Nanobody substitutions against an IrrE N-terminal-like domain

The nanobody covers a largely helical surface of an IrrE N-terminal-like domain-containing protein from Enterococcaceae, where nonpolar side chains lie beside polar and charged ones from the helices, strands and loops. Everything said here about binding, structures and outcomes alike, is computed rather than measured.

Target sequence: MPSELTNAAIKKTAVLAREFLNICSDNGNLLLSLEKSGIHVLEKNVGGKADAYSAWSTKDVPVIVLGIKKSAVRRNFDLAHELGHLLLHAHVDFLMLENNERAQVEREADYFASCFLLPAQTVKKEFEGIKKISNPDSYIPLKLKYHVSIQALEMRAYKLGFLTPKQHSYFYRQISLNDYKLEEPLDREIALKRPGKIRSIFHMILNNHITDLQSIEEHFQVERSLLEEMFSIESEFFVPYEKQSNFTDFNNVLRPNFNA

Starting nanobody: QLQLVESGGGLVQAGGSMRLSCAASRNIRFLEMGWHRQAPGKQRELVAKILLVIEYYADSVKGRFTISRDNTKNTVYLQMNSLKVEDTAVYYCAAKRGFSPDYYWGQGTQVTVSS

Backbone model:
Amino acid sequence: MPSELTNAAIKKTAVLAREFLNICSDNGNLLLSLEKSGIHVLEKNVGGKADAYSAWSTKDVPVIVLGIKKSAVRRNFDLAHELGHLLLHAHVDFLMLENNERAQVEREADYFASCFLLPAQTVKKEFEGIKKISNPDSYIPLKLKYHVSIQALEMRAYKLGFLTPKQHSYFYRQISLNDYKLEEPLDREIALKRPGKIRSIFHMILNNHITDLQSIEEHFQVERSLLEEMFSIESEFFVPYEKQSNFTDFNNVLRPNFNA
Amino acid sequence: QLQLVESGGGLVQAGGSMRLSCAASRNIRFLEMGWHRQAPGKQRELVAKILLVIEYYADSVKGRFTISRDNTKNTVYLQMNSLKVEDTAVYYCAAKRGFSPDYYWGQGTQVTVSS
């Protein structure tokens, strides 16, 4: 890499990706659609404040890892940002990037996320209707409608030409004065969506006695607590299956397909 | 169910050009389409791929090869220019559905570059 991608190519990729994933106009099905498309979405809580990241595994399995201390709207941006890396930067060796190259690929992923969550033809009419475009609170209705942060909405509006540089600077001053950088209005009221595909697969195969908990633990060769953390499974989930003993008729083992 | 049929291979002198085609039996608009090659005694390697509008090229072919596709004909192309003897290989068309790691493969077409 990294030849610089044009904004036109990034925007076109974002439009096509929305169509491929069948994303609702309010972005409400983003996480579910990513999981259904074959992206493995995990959460990490290892005592750090890790940002989201993504990678293609050595077996070409796409993975997104989410931090757990994020608002729903920040999680949506992280999901879109990491989807951008999966689509735009699949062959970039991120560890080998110089600082300017790293900044370039991050800008590309941010622009992808902005275009993906807030397509121009959807949001231009909305931005035209805002009276006080540099006031953070003016974006609250759009935050509720599109599940995107006030700060991301304003950045999109700025990039689409709805604010001057002075208005943009004033907006960020107001963000600081209101302490909105850490928590925006309504962050707690919009429900956080968590990855659930693998939990549902485990529920089905354990409840239908297709395999047992011991076989699952042996398959992954990790402690159960790591499985729970990686796959966003509550600690009580496996308790009912700890002493399952009715397996005399099952010789065929269903293998979870994390690639689909 | 998805079938890929390559064509356009053959013998070419070094420095020449050749265009490979891969016809797909289904819509390819949202598939990752690619070309891989396998020289005798070597492992199959990625040559080029395209997903949506994003193209990737192996370092050994950058500037010489161009991948493209025509979604109305469900066909992907590999334009190979400035061919070298080391480009001699069987070239395979590949496709992936969504984000699945599983590839669908064509039968391959031989490209032979003579000095």
């Amino acid at each position: 890499m990294p030849s610089e991608l044009t904004n036109a190519a990034i925007k076109k990729t974002a439009v096509l990706a929305r169509e491929f994933l069948n994303i609702c106009s309010d972005n409400g099905n983003l996480l579910l659609s990513l999981e259904k498309s074959g992206i493995h979405v995990l959460e990490k809580n290892v005592g750090g404040k890790a940002d989201a990241y993504s990678a293609w595994s050595t077996k070409d399995v796409p993975v997104i890892v989410l931090g757990i201390k994020k608002s729903a709207v920040r999680r949506n941006f992280d999901l879109a940002h990491e989807l951008g890396h999966l689509l735009l930067h699949a062959h970039v060796d991120f560890l080998m990037l110089e600082n300017n190259e790293r900044a370039q690929v991050e800008r590309e992923a941010d622009y992808f996320a902005s275009c993906f969550l807030l397509p121009a033809q959807t949001v231009k009419k909305e931005f035209e209707g805002i009276k006080k475009i540099s006031n953070p609170d003016s974006y609250i209705p759009l935050k509720l409608k599109y599940h995107v942060s006030i700060q991301a909405l304003e950045m999109r509006a700025y990039k689409l030409g709805f604010l001057t540089p002075k208005q943009h600077s004033y907006f960020y001053r107001q963000i600081s004065l209101n302490d909105y950088k850490l928590e925006e209005p309504l962050d707690r009221e919009i429900a956080l969506k968590r990855p659930g595909k693998i939990r549902s697969i485990f529920h089905m195969i354990l409840n239908n006695h297709i395999t047992d908990l011991q076989s699952i633990e042996e398959h992954f060769q990790v402690e159960r607590s790591l499985l729970e953390e990686m796959f966003s499974i509550e600690s009580e989930f496996f308790v009912p299956y700890e002493k399952q003993s009715n397996f005399t008729d099952f010789n065929n083992v269903l293998r979870p397909n994390f690639n689909a | 169910q998805l079938q890929l049929v390559e064509s356009g291979g053959g013998l070419v002198q070094a420095g020449g050009s050749m265009r490979l085609s891969c016809a797909a039996s289904r819509n390819i608009r949202f598939l990752e389409m690619g070309w891989h090659r396998q020289a005798p005694g070597k492992q199959r390697e990625l040559v080029a791929k395209i997903l949506l509008v994003i193209e990737y090229y192996a370092d050994s072919v950058k500037g010489r090869f161009t991948i493209s596709r025509d979604n109305t004909k469900n066909t992907v192309y590999l334009q190979m220019n400035s061919l070298k003897v080391e480009d001699t290989a069987v070239y395979y068309c590949a496709a992936k559905r969504g984000f699945s790691p599983d590839y669908y493969w064509g039968q391959g077409t031989q490209v032979t570059v003579s000095s």

Residues are numbered sequentially along each chain, not by an antibody scheme. Every substitution is in the binder, and each trial is compared with the reference, the best design so far, initially the starting nanobody.

1. Q: What happens with Tyr56 to His, Ser100 to Thr and Pro101 to Ser? A: The set is computed to be unfavorable and is dropped. In the reference, Tyr56 in CDR2 rests on target His91, while Pro101 in CDR3 lies against target Asp60, Val61 and Asn259, which Ser100 only grazes. Losing that packing may matter, but the variant has no reliable pose to show it.

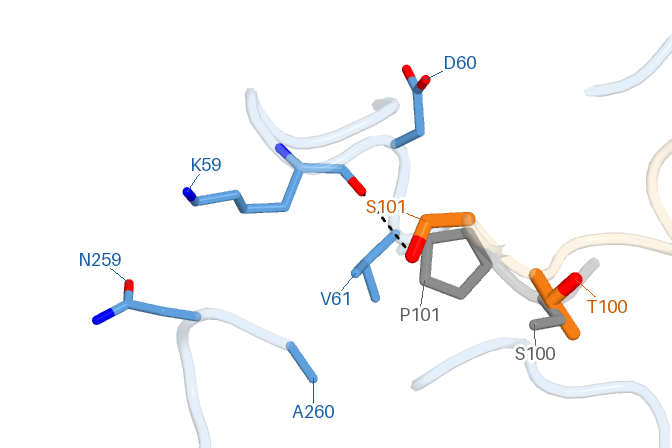
Pro101 to Ser and Ser100 to Thr, with old side chains gray, new ones orange, and target residues including Asp60, Val61 and Asn259 blue. Each close-up shows one of several predicted models, with close polar atoms joined by dashes; the discussion ignores those that don't recur across predictions.

2. Q: What about Lys49 to Ser with Phe99 to Tyr? A: This pair is expected to hurt greatly, so the reference stays. Lys49 in CDR2 hydrogen-bonds to target His91. Phe99 in CDR3 sits in a mostly nonpolar pocket of target Phe20, Ser37, Gly38, Ile39, Trp56, Pro62, Leu83 and Leu87. A tyrosine hydroxyl may suit that pocket poorly, and serine may not reach the histidine, though the variant cannot be placed with confidence.

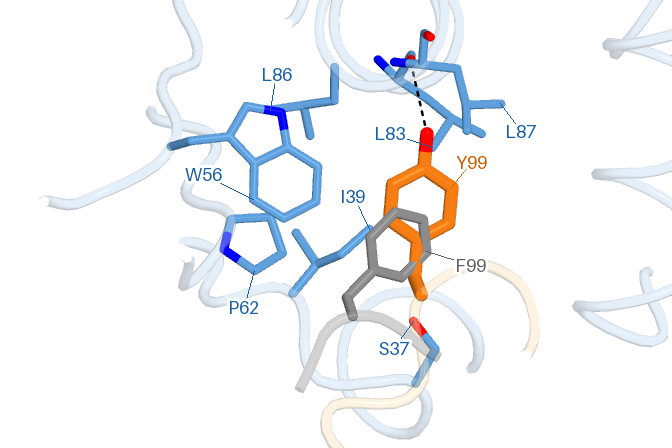
Phe99 to Tyr, with target Ile39, Trp56, Pro62 and Leu87.

3. Q: How do Lys96 to Ala, Ser100 to Arg and Pro101 to Leu fare? A: They are computed to be strongly unfavorable and are discarded. In the reference CDR3, Lys96 brushes target Trp56 and Asp60, and Pro101 meets target Asp60 and Val61. No dependable pose emerges afterward. Bulkier side chains might crowd or reshape the loop that presents Phe99.

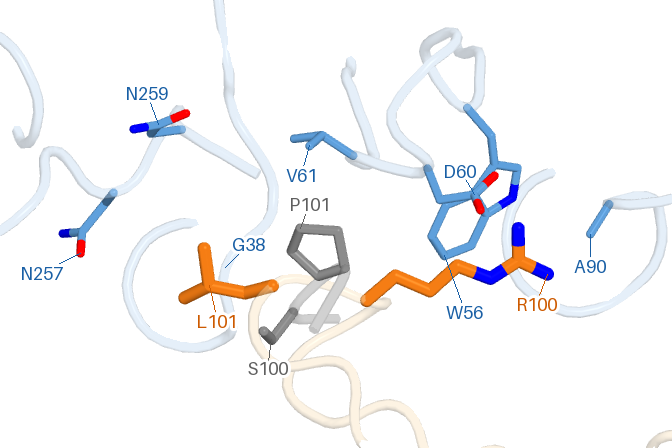
Pro101 to Leu and Ser100 to Arg, with target Trp56, Asp60, Val61 and Asn259.

4. Q: What follows from Lys49 to His, Leu52 to Tyr and Lys96 to Ile? A: Together they are expected to hurt badly, and none is kept. Leu52 in CDR2 lies against target Leu16, where a larger aromatic ring may not fit. The lysines near target His91 and Asp60 are also replaced, and with the new pose uncertain, the cause cannot be narrowed down.

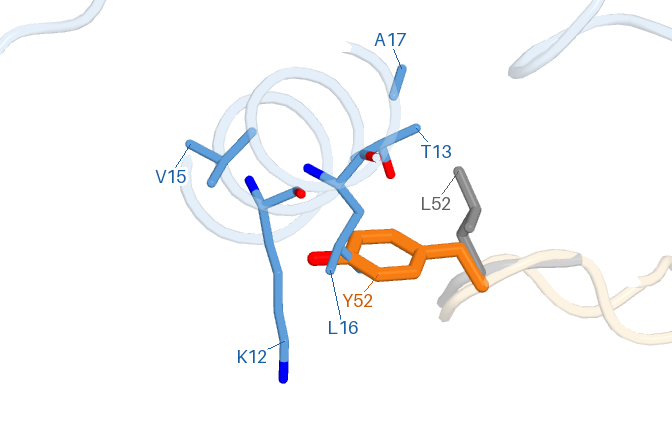
Overlay of Leu52 to Tyr, with target Thr13, Leu16 and Ala17.

5. Q: What do Leu51 to Ile and Gly98 to Asn do? A: The pair is computed to be favorable and becomes the reference. Ile51 in CDR2 keeps a light touch on target Leu87 and adds one on Ala90. In CDR3, Gly98 only skims target Phe20 and Ser37, whereas Asn98 packs against Phe20. Binder Ile54 also gains contact with target Leu5. A closer fit may explain the gain, but neither substitution is tested alone.

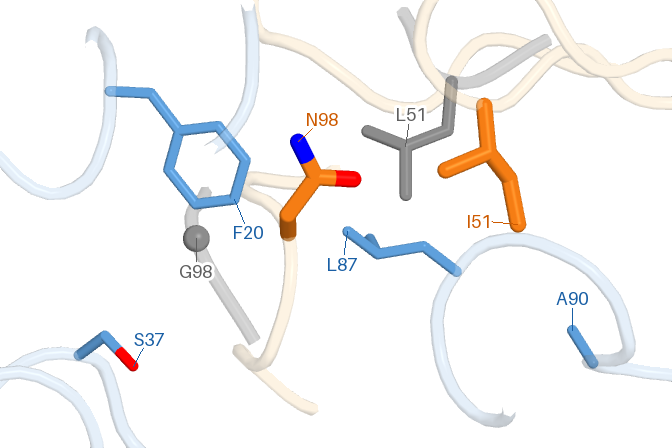
Gly98 to Asn and Leu51 to Ile, with target Phe20, Ser37, Leu87 and Ala90.

6. Q: What is the effect of Arg29 to Lys, Phe30 to Ile and Tyr56 to Asn? A: They are expected to help greatly, and all three enter the reference. In CDR1, Arg29 forms a salt bridge with target Glu19; Lys29 instead hydrogen-bonds to that residue's backbone and to target Asn22, and lies against Phe20. Phe30 packs against target Glu19 and Phe20, but Ile30 only grazes Phe20. Asn56 keeps the contact with target His91. Elsewhere, binder Leu31 gains packing with target Phe20, binder Asn98 meets target Ser37, and binder Phe99 recovers the starting design's backbone hydrogen bond to Ser37. Binder Val53 and Ile54 lose target Ala9 and Leu5, respectively. Smaller CDR1 side chains may let the loops settle around target Phe20, though the credit belongs to the whole set.

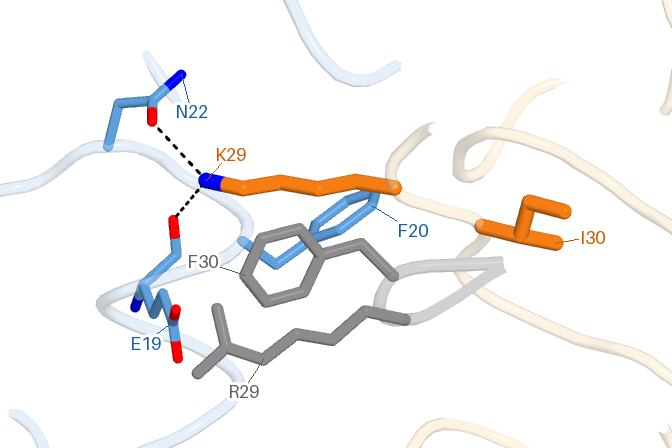
Overlay of Arg29 to Lys and Phe30 to Ile, with target Glu19, Phe20 and Asn22.

7. Q: What comes of Leu52 to Arg with Pro101 to Ser? A: The result is computed to be very unfavorable, and the reference stands. Leu52 now sits on a nonpolar patch of target Leu16, Ala17 and Leu87, probably a poor place for a charge. Replacing Pro101, which meets target Asp60 and Val61, could also loosen CDR3. The variant's own contacts are uncertain.

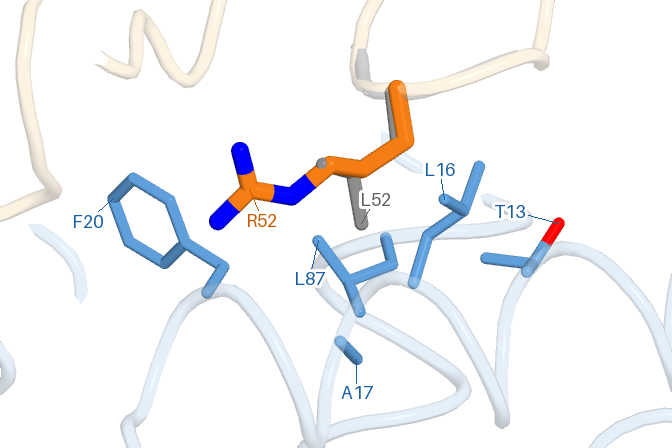
Overlay of Leu52 to Arg, with target Leu16, Ala17 and Leu87.

8. Q: How about Asn56 to Tyr and Asp102 to Val? A: They are computed to be about neutral and are not adopted. Asn56 simply rests on target His91, while tyrosine also packs against Ala90 and hydrogen-bonds to the target backbone at Leu87, Leu88 and Ala90. Position 102 in CDR3 has no lasting contact either way. The contacts do not explain why the added bonds bring no gain.

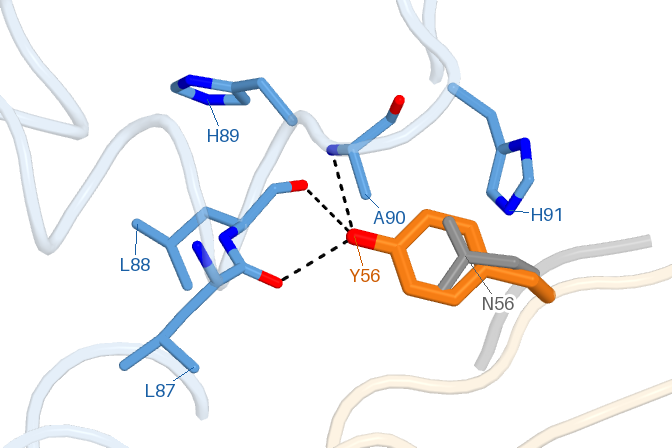
Asn56 to Tyr, with target Leu87, Leu88, Ala90 and His91.

9. Q: What results from Lys29 to Ile, Leu52 to Glu and Tyr103 to Ala? A: This combination is expected to hurt severely and is set aside. Isoleucine cannot make Lys29's side-chain hydrogen bonds to target Glu19 and Asn22, and alanine cannot make Tyr103's to target Asp60. Glutamate would bring charge to the patch around target Leu16. Each could contribute, and no trustworthy pose separates them.

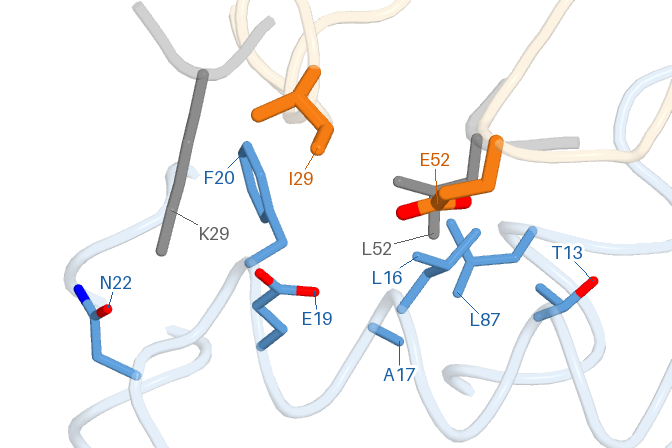
Overlay of Leu52 to Glu and Lys29 to Ile, with target Leu16, Glu19, Asn22 and Leu87.

10. Q: How does the design respond to Leu31 to Phe and Phe99 to Lys? A: The change is computed to be highly unfavorable and is not kept. Lysine replaces the pocket-filling ring with a flexible chain whose charge is probably costly to bury. Leu31 in CDR1 already touches target Phe20, so extra bulk might interfere there too. The variant finds no convincing pose.

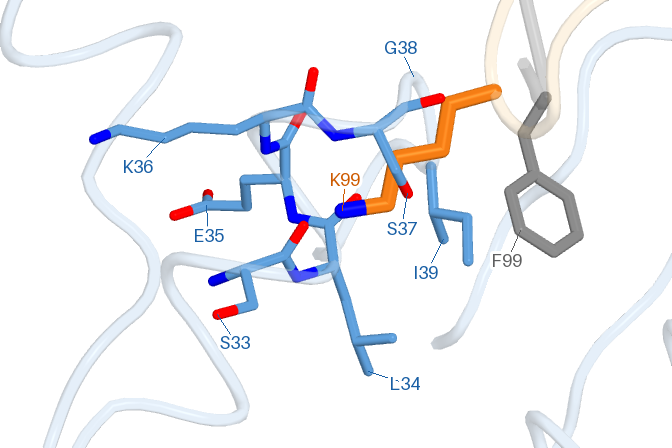
Overlay of Phe99 to Lys, with target Ser37, Gly38 and Ile39.

11. Q: What happens with Val53 to Asn and Asn56 to Tyr? A: Little change is expected, and the reference is retained. Val53 in CDR2 lies along target Lys12, Thr13 and Leu16. Asparagine keeps that packing and adds hydrogen bonds to target Thr13 and the Ala9 backbone, perhaps merely replacing bonds to water. Tyr56, like Asn56, rests on target His91.

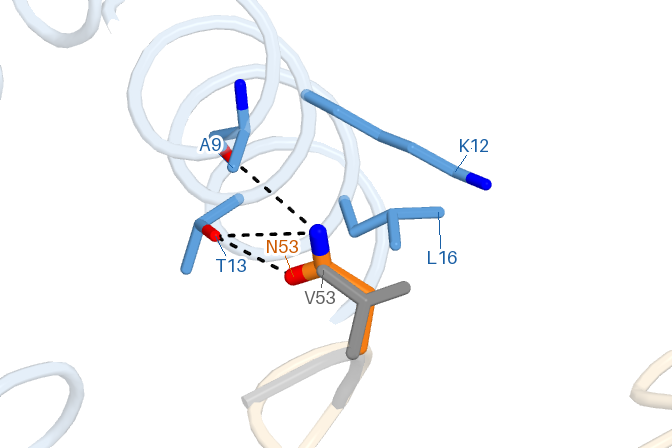
Val53 to Asn, with target Ala9, Lys12, Thr13 and Leu16.

12. Q: What about Val53 to Asp, Ser100 to Gly and Pro101 to Ala? A: The set is computed to be roughly neutral and is not carried forward. Asp53 hydrogen-bonds to target Thr13 and still meets Leu16, but leaves Lys12. Gly100, like serine, makes only glancing contact, and Ala101 gives up proline's packing on target Asp60 and Val61. Binder Lys96 trades its salt bridge with Asp60 for a hydrogen bond to that residue's backbone, and binder Tyr103 loses its bond to Asp60. New contacts may compensate: binder Leu52 reaches target Phe20, and binder Asn98 bonds to the target Ser37 backbone.

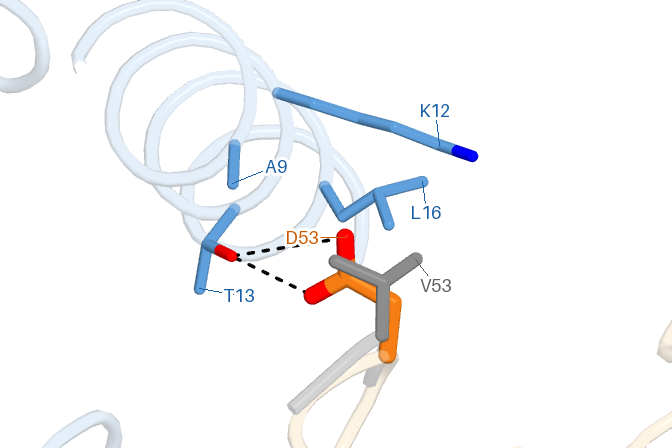
Val53 to Asp, with target Ala9, Lys12, Thr13 and Leu16.

13. Q: What do Arg97 to Phe, Phe99 to Glu and Ser100 to Met do? A: These CDR3 substitutions are expected to hurt a great deal and are rejected. Arg97 only skims target Phe20, and Ser100 target Ser37 and Gly38, whereas Phe99 fills the pocket. Putting a carboxylate there is the likeliest problem, although it is not tested alone and the new pose is unreliable.

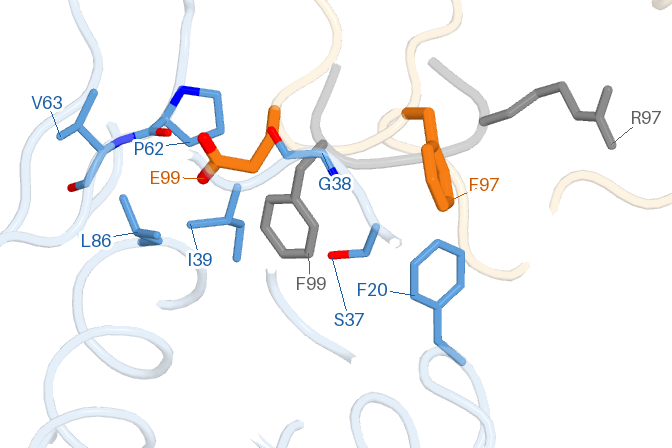
Overlay of Phe99 to Glu and Arg97 to Phe, with target Phe20, Ser37, Ile39 and Pro62.

14. Q: How do Ile28 to Val, Arg97 to Leu and Tyr103 to Val fare? A: They are computed to make little difference, so the reference remains. Position 28 in CDR1 has no steady contact either way, and Leu97 grazes target Phe20 as arginine does. Val103 loses tyrosine's hydrogen bond and packing with target Asp60, and binder Lys96 loses its salt bridge there, while binder Asn56 gains a hydrogen bond to target His91. The Asp60 contacts thus appear dispensable or replaceable.

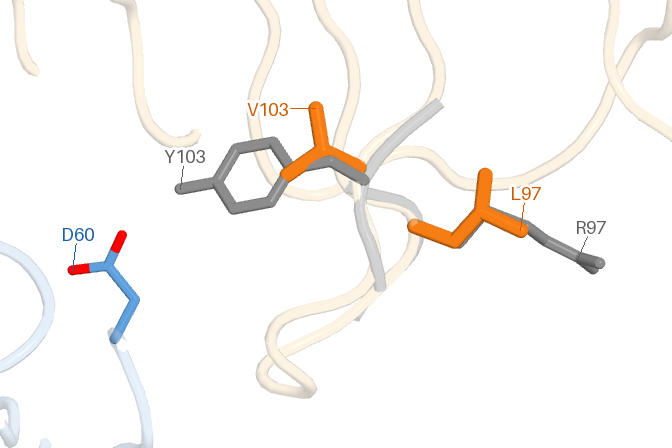
Tyr103 to Val and Arg97 to Leu, with target Asp60.

15. Q: What follows from Arg97 to Leu with Asn98 to Ser? A: The pair is expected neither to help nor to hurt, and is left out. Position 97 still just brushes target Phe20. Asn98's packing against target Ser37 gives way to light contact with Phe20 and Ser37, suggesting that this packing contributes little.

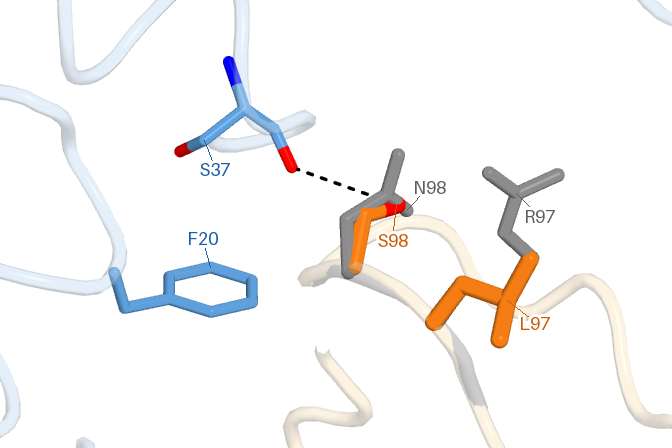
Asn98 to Ser and Arg97 to Leu, with target Phe20 and Ser37.

16. Q: What is the effect of Val53 to Asn with Asn98 to Gly? A: The computed outcome is about level, and the reference holds. Asn53 again keeps valine's packing and bonds to target Thr13 and the Ala9 backbone. Gly98 loses the contact with target Ser37 and only grazes Phe20. Asn98 therefore seems unnecessary in this setting, unless Asn53 offsets its loss.

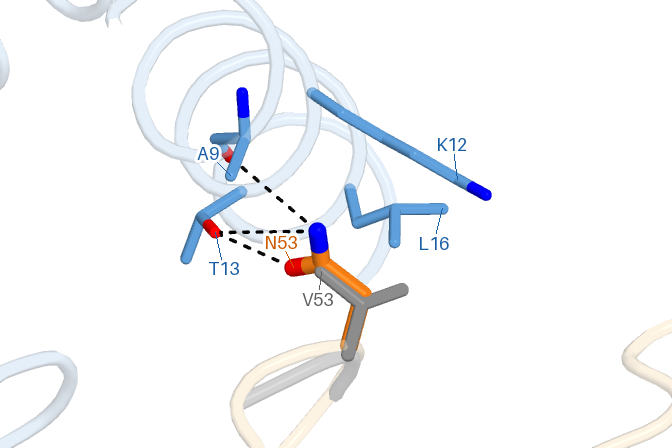
Val53 to Asn, beside target Ala9, Lys12, Thr13 and Leu16.

The best design overall comes from trial 6 and is computed to be far more favorable than the start. It carries Arg29 to Lys, Phe30 to Ile, Leu51 to Ile, Tyr56 to Asn and Gly98 to Asn, and its interface is predicted with confidence.

Final nanobody: QLQLVESGGGLVQAGGSMRLSCAASRNIKILEMGWHRQAPGKQRELVAKIILVIENYADSVKGRFTISRDNTKNTVYLQMNSLKVEDTAVYYCAAKRNFSPDYYWGQGTQVTVSS

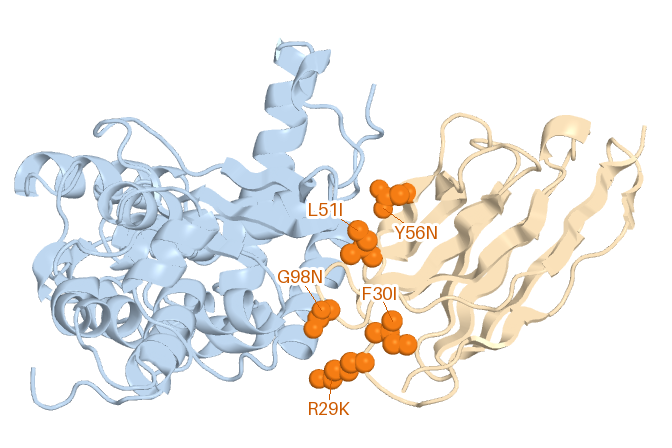
The whole final complex, with the target pale blue, the binder pale orange, and side chains that differ from the start as orange spheres.

For this target, the predictions favor phenylalanine at binder position 99, filling the pocket and pairing its backbone with target Ser37, and leucine at 52, covering target Leu16, Ala17 and Leu87. They also favor binder Lys29 with Ile30, an arrangement in which Lys29 bonds to target Glu19 and Asn22 and joins binder Leu31 against target Phe20. Binder Ile54 adds nonpolar contact with target Thr13 and Leu88, though it is never varied.

Other binder positions look more tolerant: 53 accepts Val, Asn or Asp, 56 accepts Asn or Tyr, and 98 accepts Asn, Ser or Gly. Extra hydrogen bonds at 53 and 56 bring no clear predicted gain. The predictions argue against charge or tyrosine at 52 and 99, and suggest caution in replacing Lys49 or Lys96 or enlarging Ser100, although each of these warnings rests on substitutions made in combination.